The starting design was a 126-residue nanobody set against the translation elongation factor EFTu/EF1A C-terminal domain-containing protein from the Chryseobacterium group. Nothing was assayed: every structure and every effect on binding was a model's prediction.

Target sequence: MKQPSHFKALINYYSTEKGGLVSPISTGFRAAFQFPFELQTYIGVHIFEEEDLIFPGDSATLDIALINADSFLDKLYTGMDFEISDNSGIIANGIITNVYS

Starting nanobody: QVQLQESGGGLVQPGSSLRLSCAASGFNFERFRMHWVRQAPGKGPEWVSIISGFLGTTNYATSVKGRFSISRDNPSKTLYLQMNSLRPEDSAVYYCARDQISIDPDSDHATVTLYRGQGTQVTVSS

Predicted starting complex, target first:
């Protein structure tokens, strides 16, 4: 069964020299999503074309599927900001452009 | 090495204000969400406030909402807590803390723990 996307977002990935991504990422990349006014952090799966890569410093529009976030999904809205983190800290920021129903 | 050094605590009367500071070093301060946590004697830790790394968004425990204000200055790598209308129940050691996020490729959950400093004592007493 295909993993459903919950929203589409424009995401700005910080360059390696600014402390962001250290290598390109491919579809299926998992990172921690942190939303305004929400203490709970959710794993989000990046969903985009399998042949594509997102490089450090890139901006990209792509789909996200949040994991174990069913109770949070009704709080998502177009224009909502968020930050993305890995073990080294915040690696990107983004804004929701479409919420899927 | 990650270092967090709190200051600005003290003994004050109810209704007073205090401003806590936290100097951060050893990490890229702007890349982390920051928190204030407090612990009164004989009690477990109580979360007080959070501020985002980049977005400037904040949240507060219900017990302090409207009285406390968290802020940060990324160029000086300093976190602040402005505490107004202090009450005796606000007496505690206050810790500044950084998010520590751990993601396991096999896990459906991000683990979030807090790396905290040594704390500054706030005592609100008549």
């Amino acid at each position: 069964m295909k993993q459903p996307s919950h929203f589409k977002a424009l995401i700005n990935y910080y360059s390696t020299e600014k402390g962001g991504l250290v290598s390109p990422i491919s579809t299926g990349f998992r990172a921690a999503f942190q939303f305004p006014f929400e203490l709970q952090t959710y794993i989000g799966v990046h969903i985009f074309e399998e042949e594509d890569l997102i490089f450090p410093g890139d901006s990209a529009t792509l789909d996200i599927a949040l994991i174990n976030a069913d109770s949070f999904l009704d709080k998502l809205y177009t224009g909502m900001d968020f930050e993305i983190s890995d073990n080294s800290g915040i690696i990107a920021n983004g804004i929701i452009t479409n919420v899927y129903s | 090495q990650v270092q967090l050094q709190e200051s600005g605590g003290g003994l004050v009367q109810p209704g007073s204000s205090l401003r806590l500071s936290c100097a951060a070093s050893g990490f890229n301060f702007e890349r982390f969400r920051m928190h204030w946590v407090r612990q009164a004697p004989g009690k477990g830790p109580e979360w007080v406030s959070i501020i985002s790394g980049f977005l400037g968004t904040t949240n507060y425990a219900t017990s302090v909402k409207g009285r406390f204000s968290i802020s940060r200055d990324n160029p000086s790598k300093t976190l602040y807590l402005q505490m107004n209308s202090l009450r005796p129940e606000d007496s505690a050691v206050y810790y500044c803390a950084r998010d520590q996020i751990s993601i396991d490729p096999d896990s459906d959950h991000a683990t979030v723990t807090l790396y905290r400093g040594q704390g500054t004592q706030v005592t609100v007493s008549s």

Numbering runs sequentially along each chain, not by an antibody scheme, and residues belong to the binder unless marked as the target's.

All three binding loops met a surface of strands and loops. In CDR1, R31 lay against target Y14 and K18 and hydrogen-bonded to the backbones of target K18 and I90. F32 covered target S88 and G89, while R33 rested on target Q34. In CDR2, the backbones of F54 and L55 bonded to target E83, L55 lay along target D81 to E83, and T57 touched target P36. I50 and framework W47 shared target L39.

In CDR3, I101, I103 and A110 together covered a nonpolar patch of target A31, A32 and I43, with the I103 backbone bonded to target N87. Target R30 made a salt bridge with D108 and a hydrogen bond with the S107 backbone. D108 also touched target I67, and H109 touched target N68.

## Design 1

The mutations S52->E/G53->L/F54->Y seemed, in the prediction, to hurt binding badly, so the start remained the baseline. All three original residues had been near target E83, and the mutant could not be placed reliably. A glutamate beside that acid might have been repelled, or leucine might have crowded the glycine's space, but neither was tested alone.

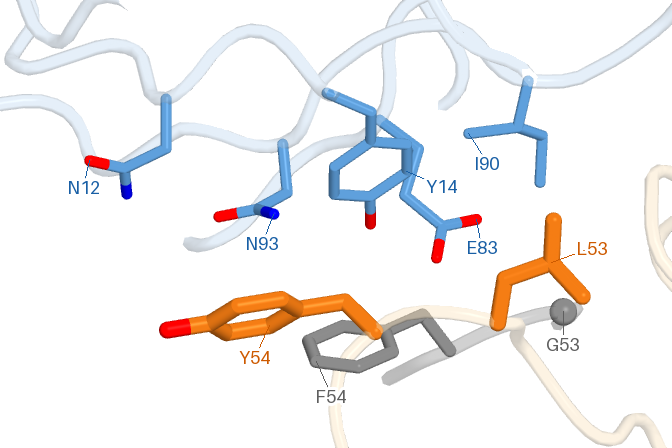
F54->Y and G53->L near target Y14, E83 and I90, with old side chains gray, new ones orange and target residues blue. Each close-up shows one of several predicted models, with close polar atoms joined by dashes; some don't hold up in repeat predictions, and the text doesn't count them.

## Design 2

Predicted affinity after G53->W/P105->E/A110->Y stood far below that of the baseline. G53 had grazed target E83 and I90, P105 had grazed target R30, and A110 had rested on target I43. No dependable complex emerged. Two very small residues had become aromatic, making crowding a plausible cause.

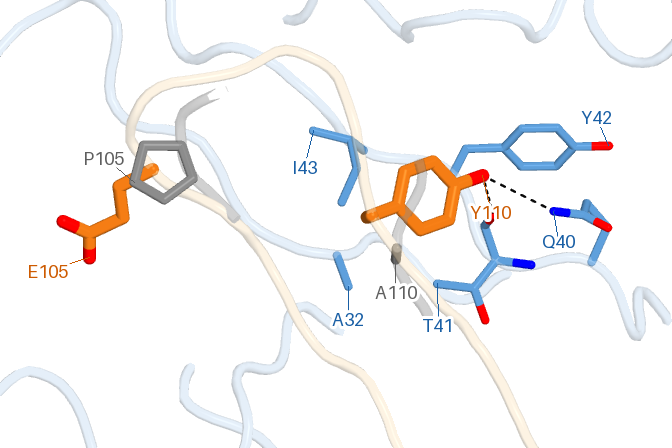
A110->Y and P105->E with target A32, T41 and I43.

## Design 3

Variant N28->L/I103->L/H109->L was predicted to enhance affinity and became the baseline. L103 kept the nonpolar patch and the backbone bond to target N87, and additionally reached target D86. L28 stayed peripheral, while L109 gave up target N68 and only brushed target I43. Leucine's different branching may have fitted position 103 better, though the gain belonged to the three mutations together.

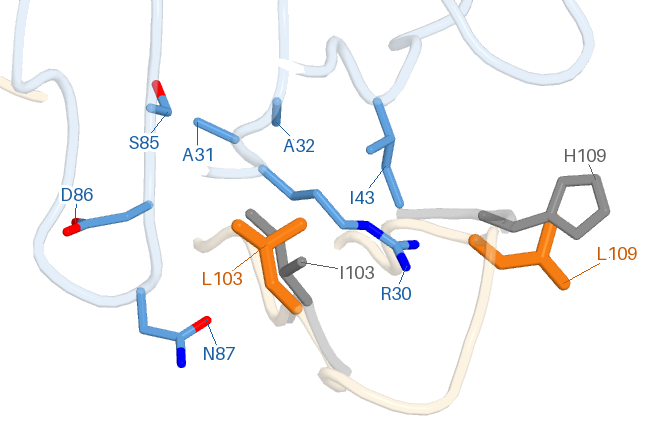
I103->L and H109->L with target A31, A32, I43, D86 and N87.

## Design 4

With D99->E in place, the modelled binder appeared to outbind the baseline, and the mutation was kept. Aspartate had scarcely reached target Q34, whereas glutamate hydrogen-bonded to it, and R33 gained a bond to the same residue. One extra methylene probably brought the same charged group within range of the amide.

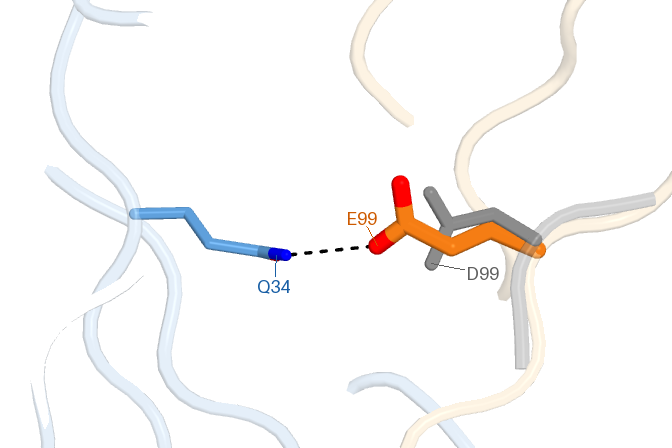
D99->E beside target Q34.

## Design 5

The T57->Y mutant looked like a wash in the prediction and was not kept. Tyrosine lay on target P36 just as threonine had, so the larger ring had found no additional partner.

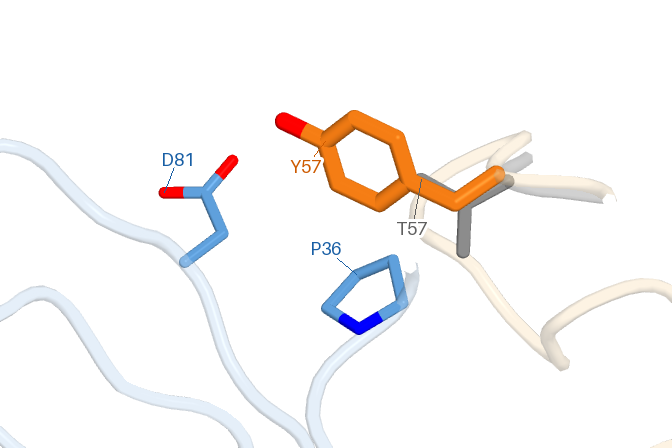
T57->Y with target P36 and D81.

## Design 6

The mutations T57->W/I101->L/A110->V seemed to help predicted binding, and all three entered the baseline. Where threonine had met only target P36, tryptophan spread across target Q34 to P36 and D81 to E83, hydrogen-bonding to target D81. V110 firmed up loose contacts with target T41 and I43, while L101 stayed as lightly engaged as isoleucine. Elsewhere, L103 settled against target A32 and N87, and R33 lost its bond to target Q34. The broad indole was a likely contributor, though valine could also have helped.

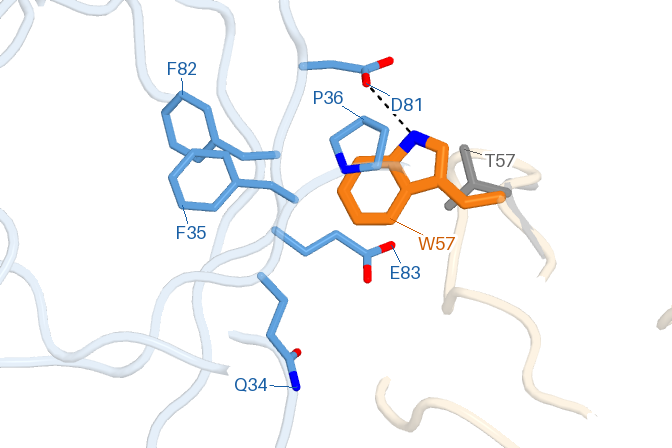
T57->W with target Q34 to P36 and D81 to E83.

## Design 7

Computed affinity after F32->Y/W57->T/S107->I fell below that of the baseline. Position 57 shrank back to target P36 alone, I107 lost the backbone bond to target R30, and L103 lost some packing. Y32 added a hydrogen bond to the backbone of target S88, but this and new contacts at L101 and P105 apparently did not cover the losses.

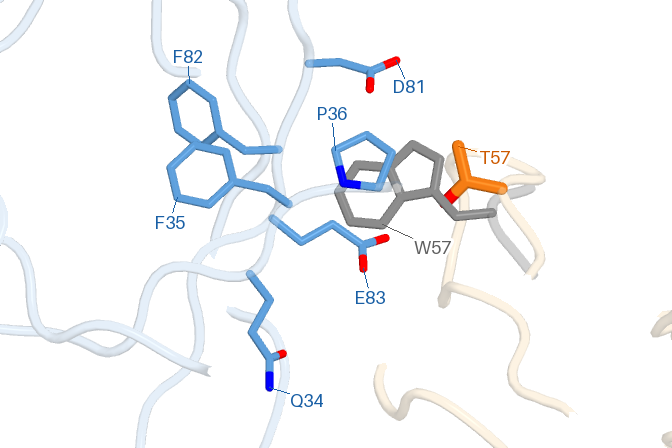
W57->T with target Q34 to P36 and D81 to E83.

## Design 8

Variant L28->T/F54->G/W57->Y was predicted to preserve affinity, leaving the baseline unchanged. Of tryptophan's partners, Y57 retained only target P36. G54 gave up target Y14 but kept its bond to target E83, which needed no side chain. T28 remained peripheral, and R33 regained its bond to target Q34. The contacts did not clearly explain why so much lost packing cost so little.

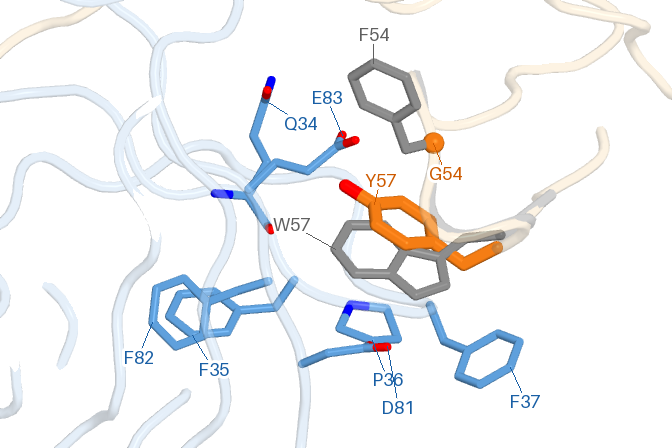
W57->Y and F54->G with target Q34, P36, D81 and E83.

## Design 9

With R33->K/W57->P/L101->R in place, the binder was expected to underperform the baseline by a wide margin. R33 had rested on target Q34, W57 had spanned the surface around target P36 and D81, and L101 had been loosely engaged. The mutant had no trustworthy placement. Proline may have distorted CDR2 as well as removing the indole, but its share of the damage was unknown.

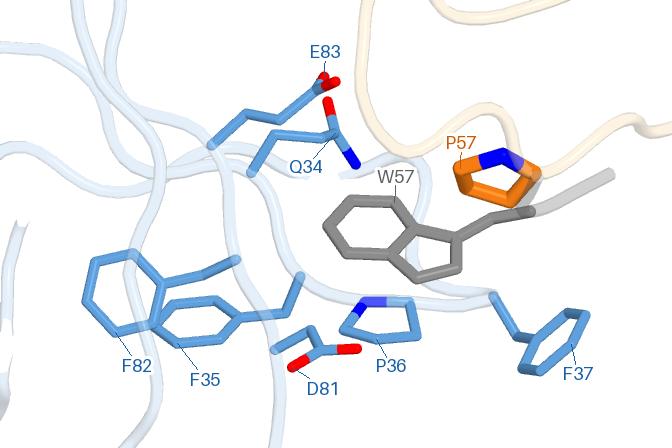
W57->P with target Q34 to F37 and D81 to E83.

## Design 10

The P105->L mutant looked no different from the baseline in predicted binding and was set aside. Proline had lacked a steady partner, and leucine leaned on target R30. However, S107 lost its backbone bond to that arginine and L103 lost its packing against target N87, suggesting an even trade.

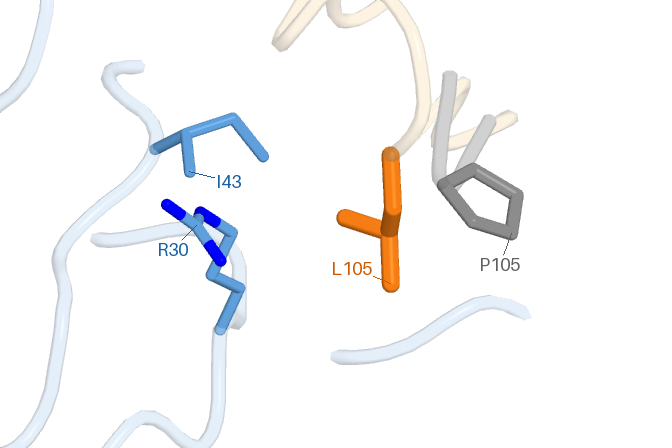
P105->L with target R30 and I43.

## Design 11

On its own, W57->Y seemed to hurt predicted binding, so tryptophan stayed. Tyrosine kept target P36 and the hydrogen bond to target D81 and added target F37, while R33 again bonded to target Q34. Yet the ring no longer touched target Q34, F35, F82 or E83. In this background, the wider coverage of the indole probably mattered.

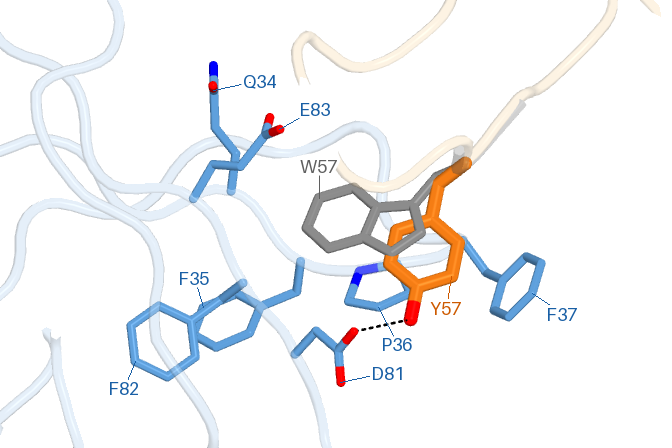
W57->Y with target Q34 to F37 and D81 to E83.

## Design 12

Modelled affinity after R31->D/G53->L/W57->N stood far below that of the baseline. D31 kept the backbone pairing with target I90 but lost target Y14 and K18. L53 lacked the backbone bond that glycine had by then formed with target E83, and N57 met only target P36. F54 gained contact with target E83, but three sites had lost interactions at once, and none could be blamed alone.

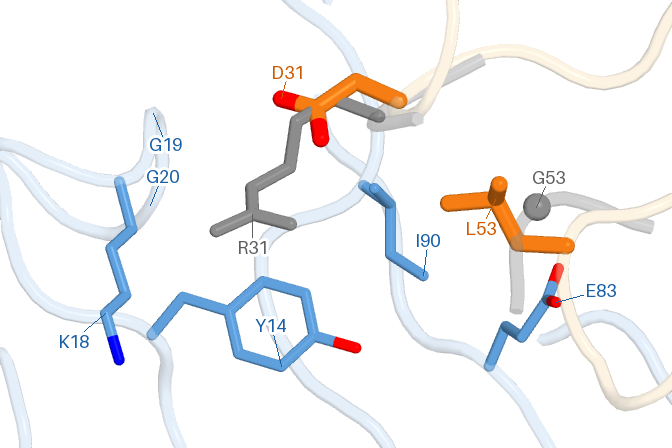
R31->D and G53->L with target Y14, K18, E83 and I90.

## Design 13

Variant F54->G/W57->Y/P105->L was computed to be affinity-enhancing and became the baseline. G54 lost target Y14 but held its backbone bond to target E83. Y57 covered less than tryptophan, yet kept target P36 and the bond to target D81. L105 both lay against target R30 and bonded to it through its backbone, while S107 lost its own bond there. D108 gained target I43, and L103 lost its packing against target N87.

Separately, W57->Y had been unfavorable and P105->L neutral, so the single mutations were a poor guide to the combination. Glycine may have let the loops settle differently, although F54->G was never tried alone.

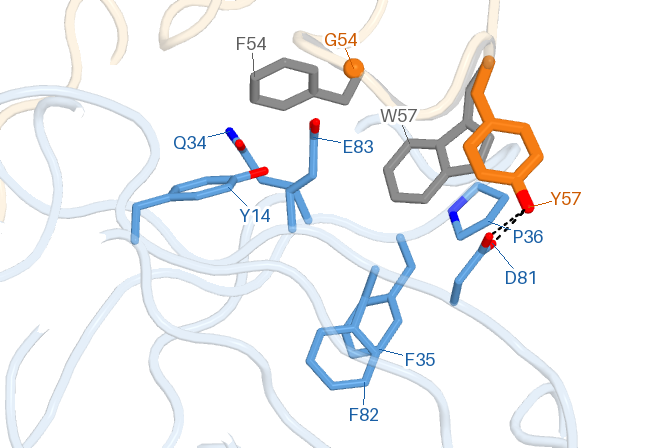
W57->Y and F54->G with target Y14, P36, D81 and E83.

## Design 14

The mutations R31->L/L101->S/D106->M seemed to hurt predicted binding severely. L31 lay on target Y14 and G19 but could not replace arginine's hydrogen bond to the backbone of target K18. Position 101 remained lightly engaged, and position 106 had no steady partner before or after. N59 traded target L39 for a bond to the backbone of target F37, and D108 lost target I43. The missing arginine bond was a plausible cause, though not an isolated one.

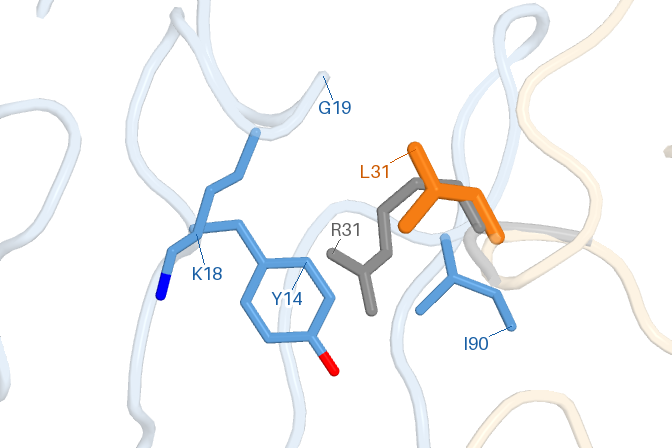
R31->L with target Y14, K18, G19 and I90.

## Design 15

Expected affinity after G54->K/L105->D/D108->Y dropped far below that of the baseline. K54 preserved the backbone bond to target E83. D105, despite its complementary charge, let go of target R30, and Y108 touched target R30 and I67 but lost the salt bridge and target I43. Loosening the hold on that arginine at two positions probably drove the decline.

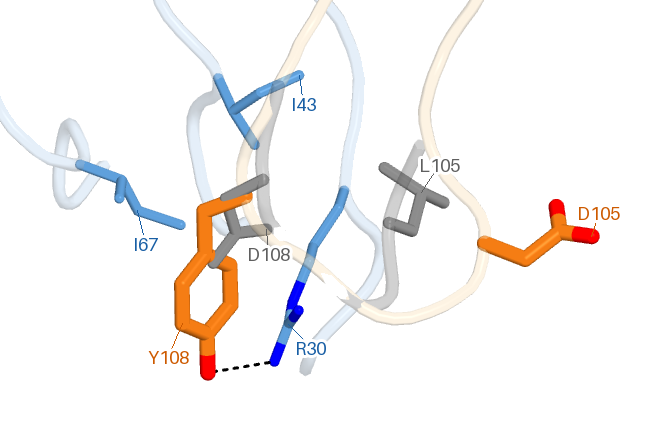
D108->Y and L105->D with target R30, I43 and I67.

## Design 16

Variant R31->Q/R33->Q/N59->M was predicted to lower affinity sharply. Q31 kept target Y14 and added a bond to the backbone of target I90, but lost the one to target K18. Q33 only grazed target Q34, where arginine had packed and bonded. M59 extended from target L39 to target F37 and E38, apparently too little to offset losing both arginines.

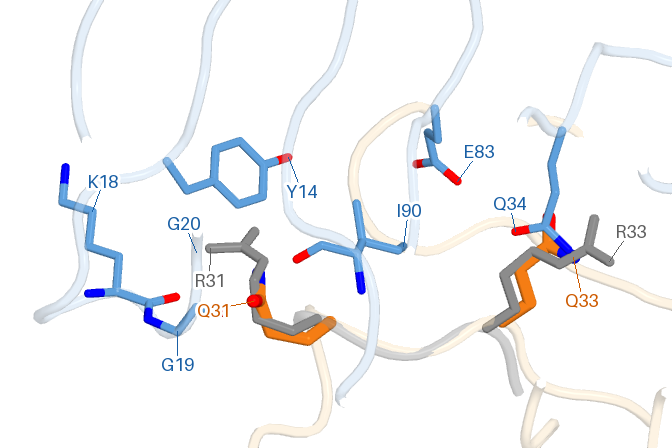
R31->Q and R33->Q with target Y14, K18, Q34 and I90.

## Design 17

With R31->G in place, the modelled binder fell far short of the baseline. The backbone pairing with target I90 survived, while the contact with target Y14 and the bond to the backbone of target K18 vanished. This single mutation isolated the importance of R31. Its long side chain probably served both to cover the aromatic ring and to carry a hydrogen-bond donor to the target's loop.

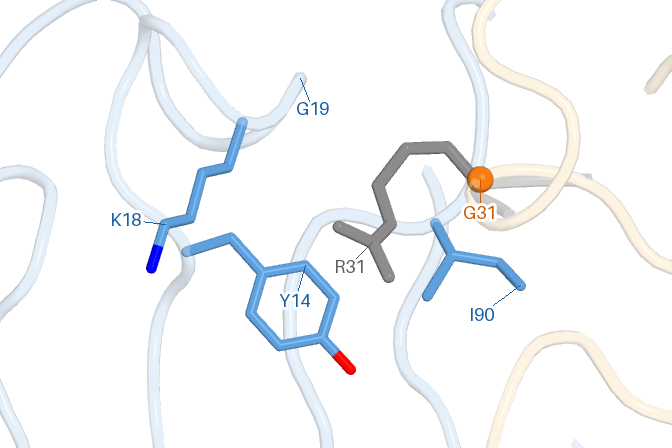
R31->G with target Y14, K18, G19 and I90.

## Design 18

The R31->F/R33->N/Q100->H mutant looked like a long step backward in the prediction. F31 lay against target Y14 and K18 without arginine's bond to the latter. N33 still bonded to target Q34 but no longer packed there, and H100 lost glutamine's bond to the backbone of target N87. E99 also lost its bond to target Q34, and the CDR2 bonds to target E83 rearranged. The result was consistent with packing alone being insufficient at position 31.

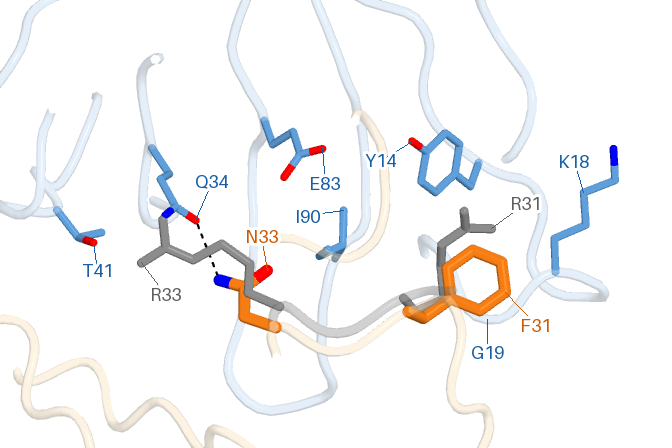
R31->F and R33->N with target Y14, K18, Q34 and I90.

## Design 19

The mutations S52->N/E99->S/D108->E left the binder predicted to underperform the baseline greatly. S52 had grazed target E83, E99 had bonded to target Q34, and D108 had paired with target R30. No reliable complex was obtained, so the new contacts were unknown. Serine was probably too short to reach target Q34, and whether glutamate could serve at position 108 stayed unresolved.

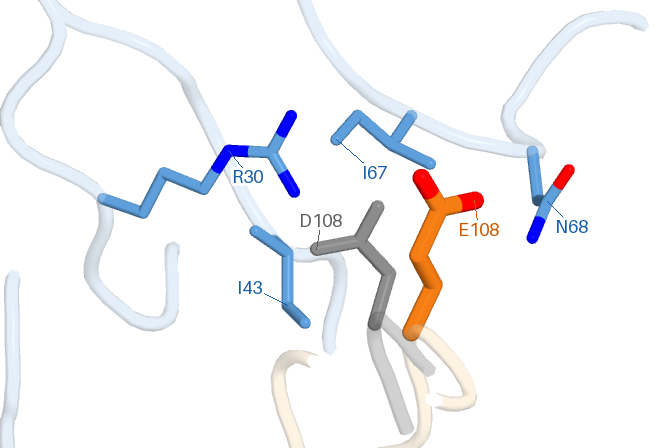
D108->E with target R30, I43, I67 and N68.

## The final design and what the target wants

The best was design 13, predicted to bind far better than the start. It carried N28->L/F54->G/T57->Y/D99->E/I101->L/I103->L/P105->L/H109->L/A110->V.

Final sequence: QVQLQESGGGLVQPGSSLRLSCAASGFLFERFRMHWVRQAPGKGPEWVSIISGGLGYTNYATSVKGRFSISRDNPSKTLYLQMNSLRPEDSAVYYCAREQLSLDLDSDLVTVTLYRGQGTQVTVSS

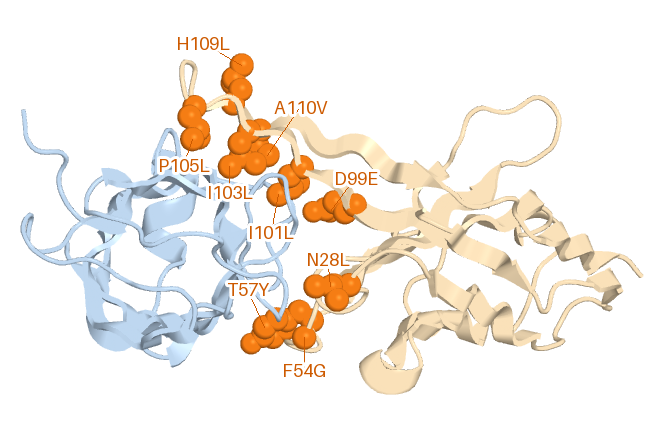
The whole final complex, with the target pale blue, the binder pale orange and side chains that differ from the start as orange spheres.

The predictions favored arginine at position 31, covering target Y14 and bonding to the backbone of target K18. Every replacement lost that bond and belonged to a far poorer design. Target Q34 was best served by long polar side chains, R33 and E99, with the preference for glutamate over aspartate shown by a single mutation.

In CDR2, they favored backbone bonds to target E83, made by glycines 53 and 54, with L55 alongside. Position 57 suited an aromatic residue that covered target P36 and bonded to target D81. Tryptophan beat tyrosine in a direct comparison, but tyrosine served in the best design together with G54 and L105.

In CDR3, they favored aliphatic side chains at 103 and 110 around target I43, a hydrogen bond from Q100 to the backbone of target N87, and L105 with an acidic D108 holding target R30. The support for these came from combined mutations.

The predictions argued most clearly against replacing R31. With less certainty about individual causes, they also argued against bulk at position 53, proline or asparagine at 57, replacing R33, and giving up the salt bridge to target R30.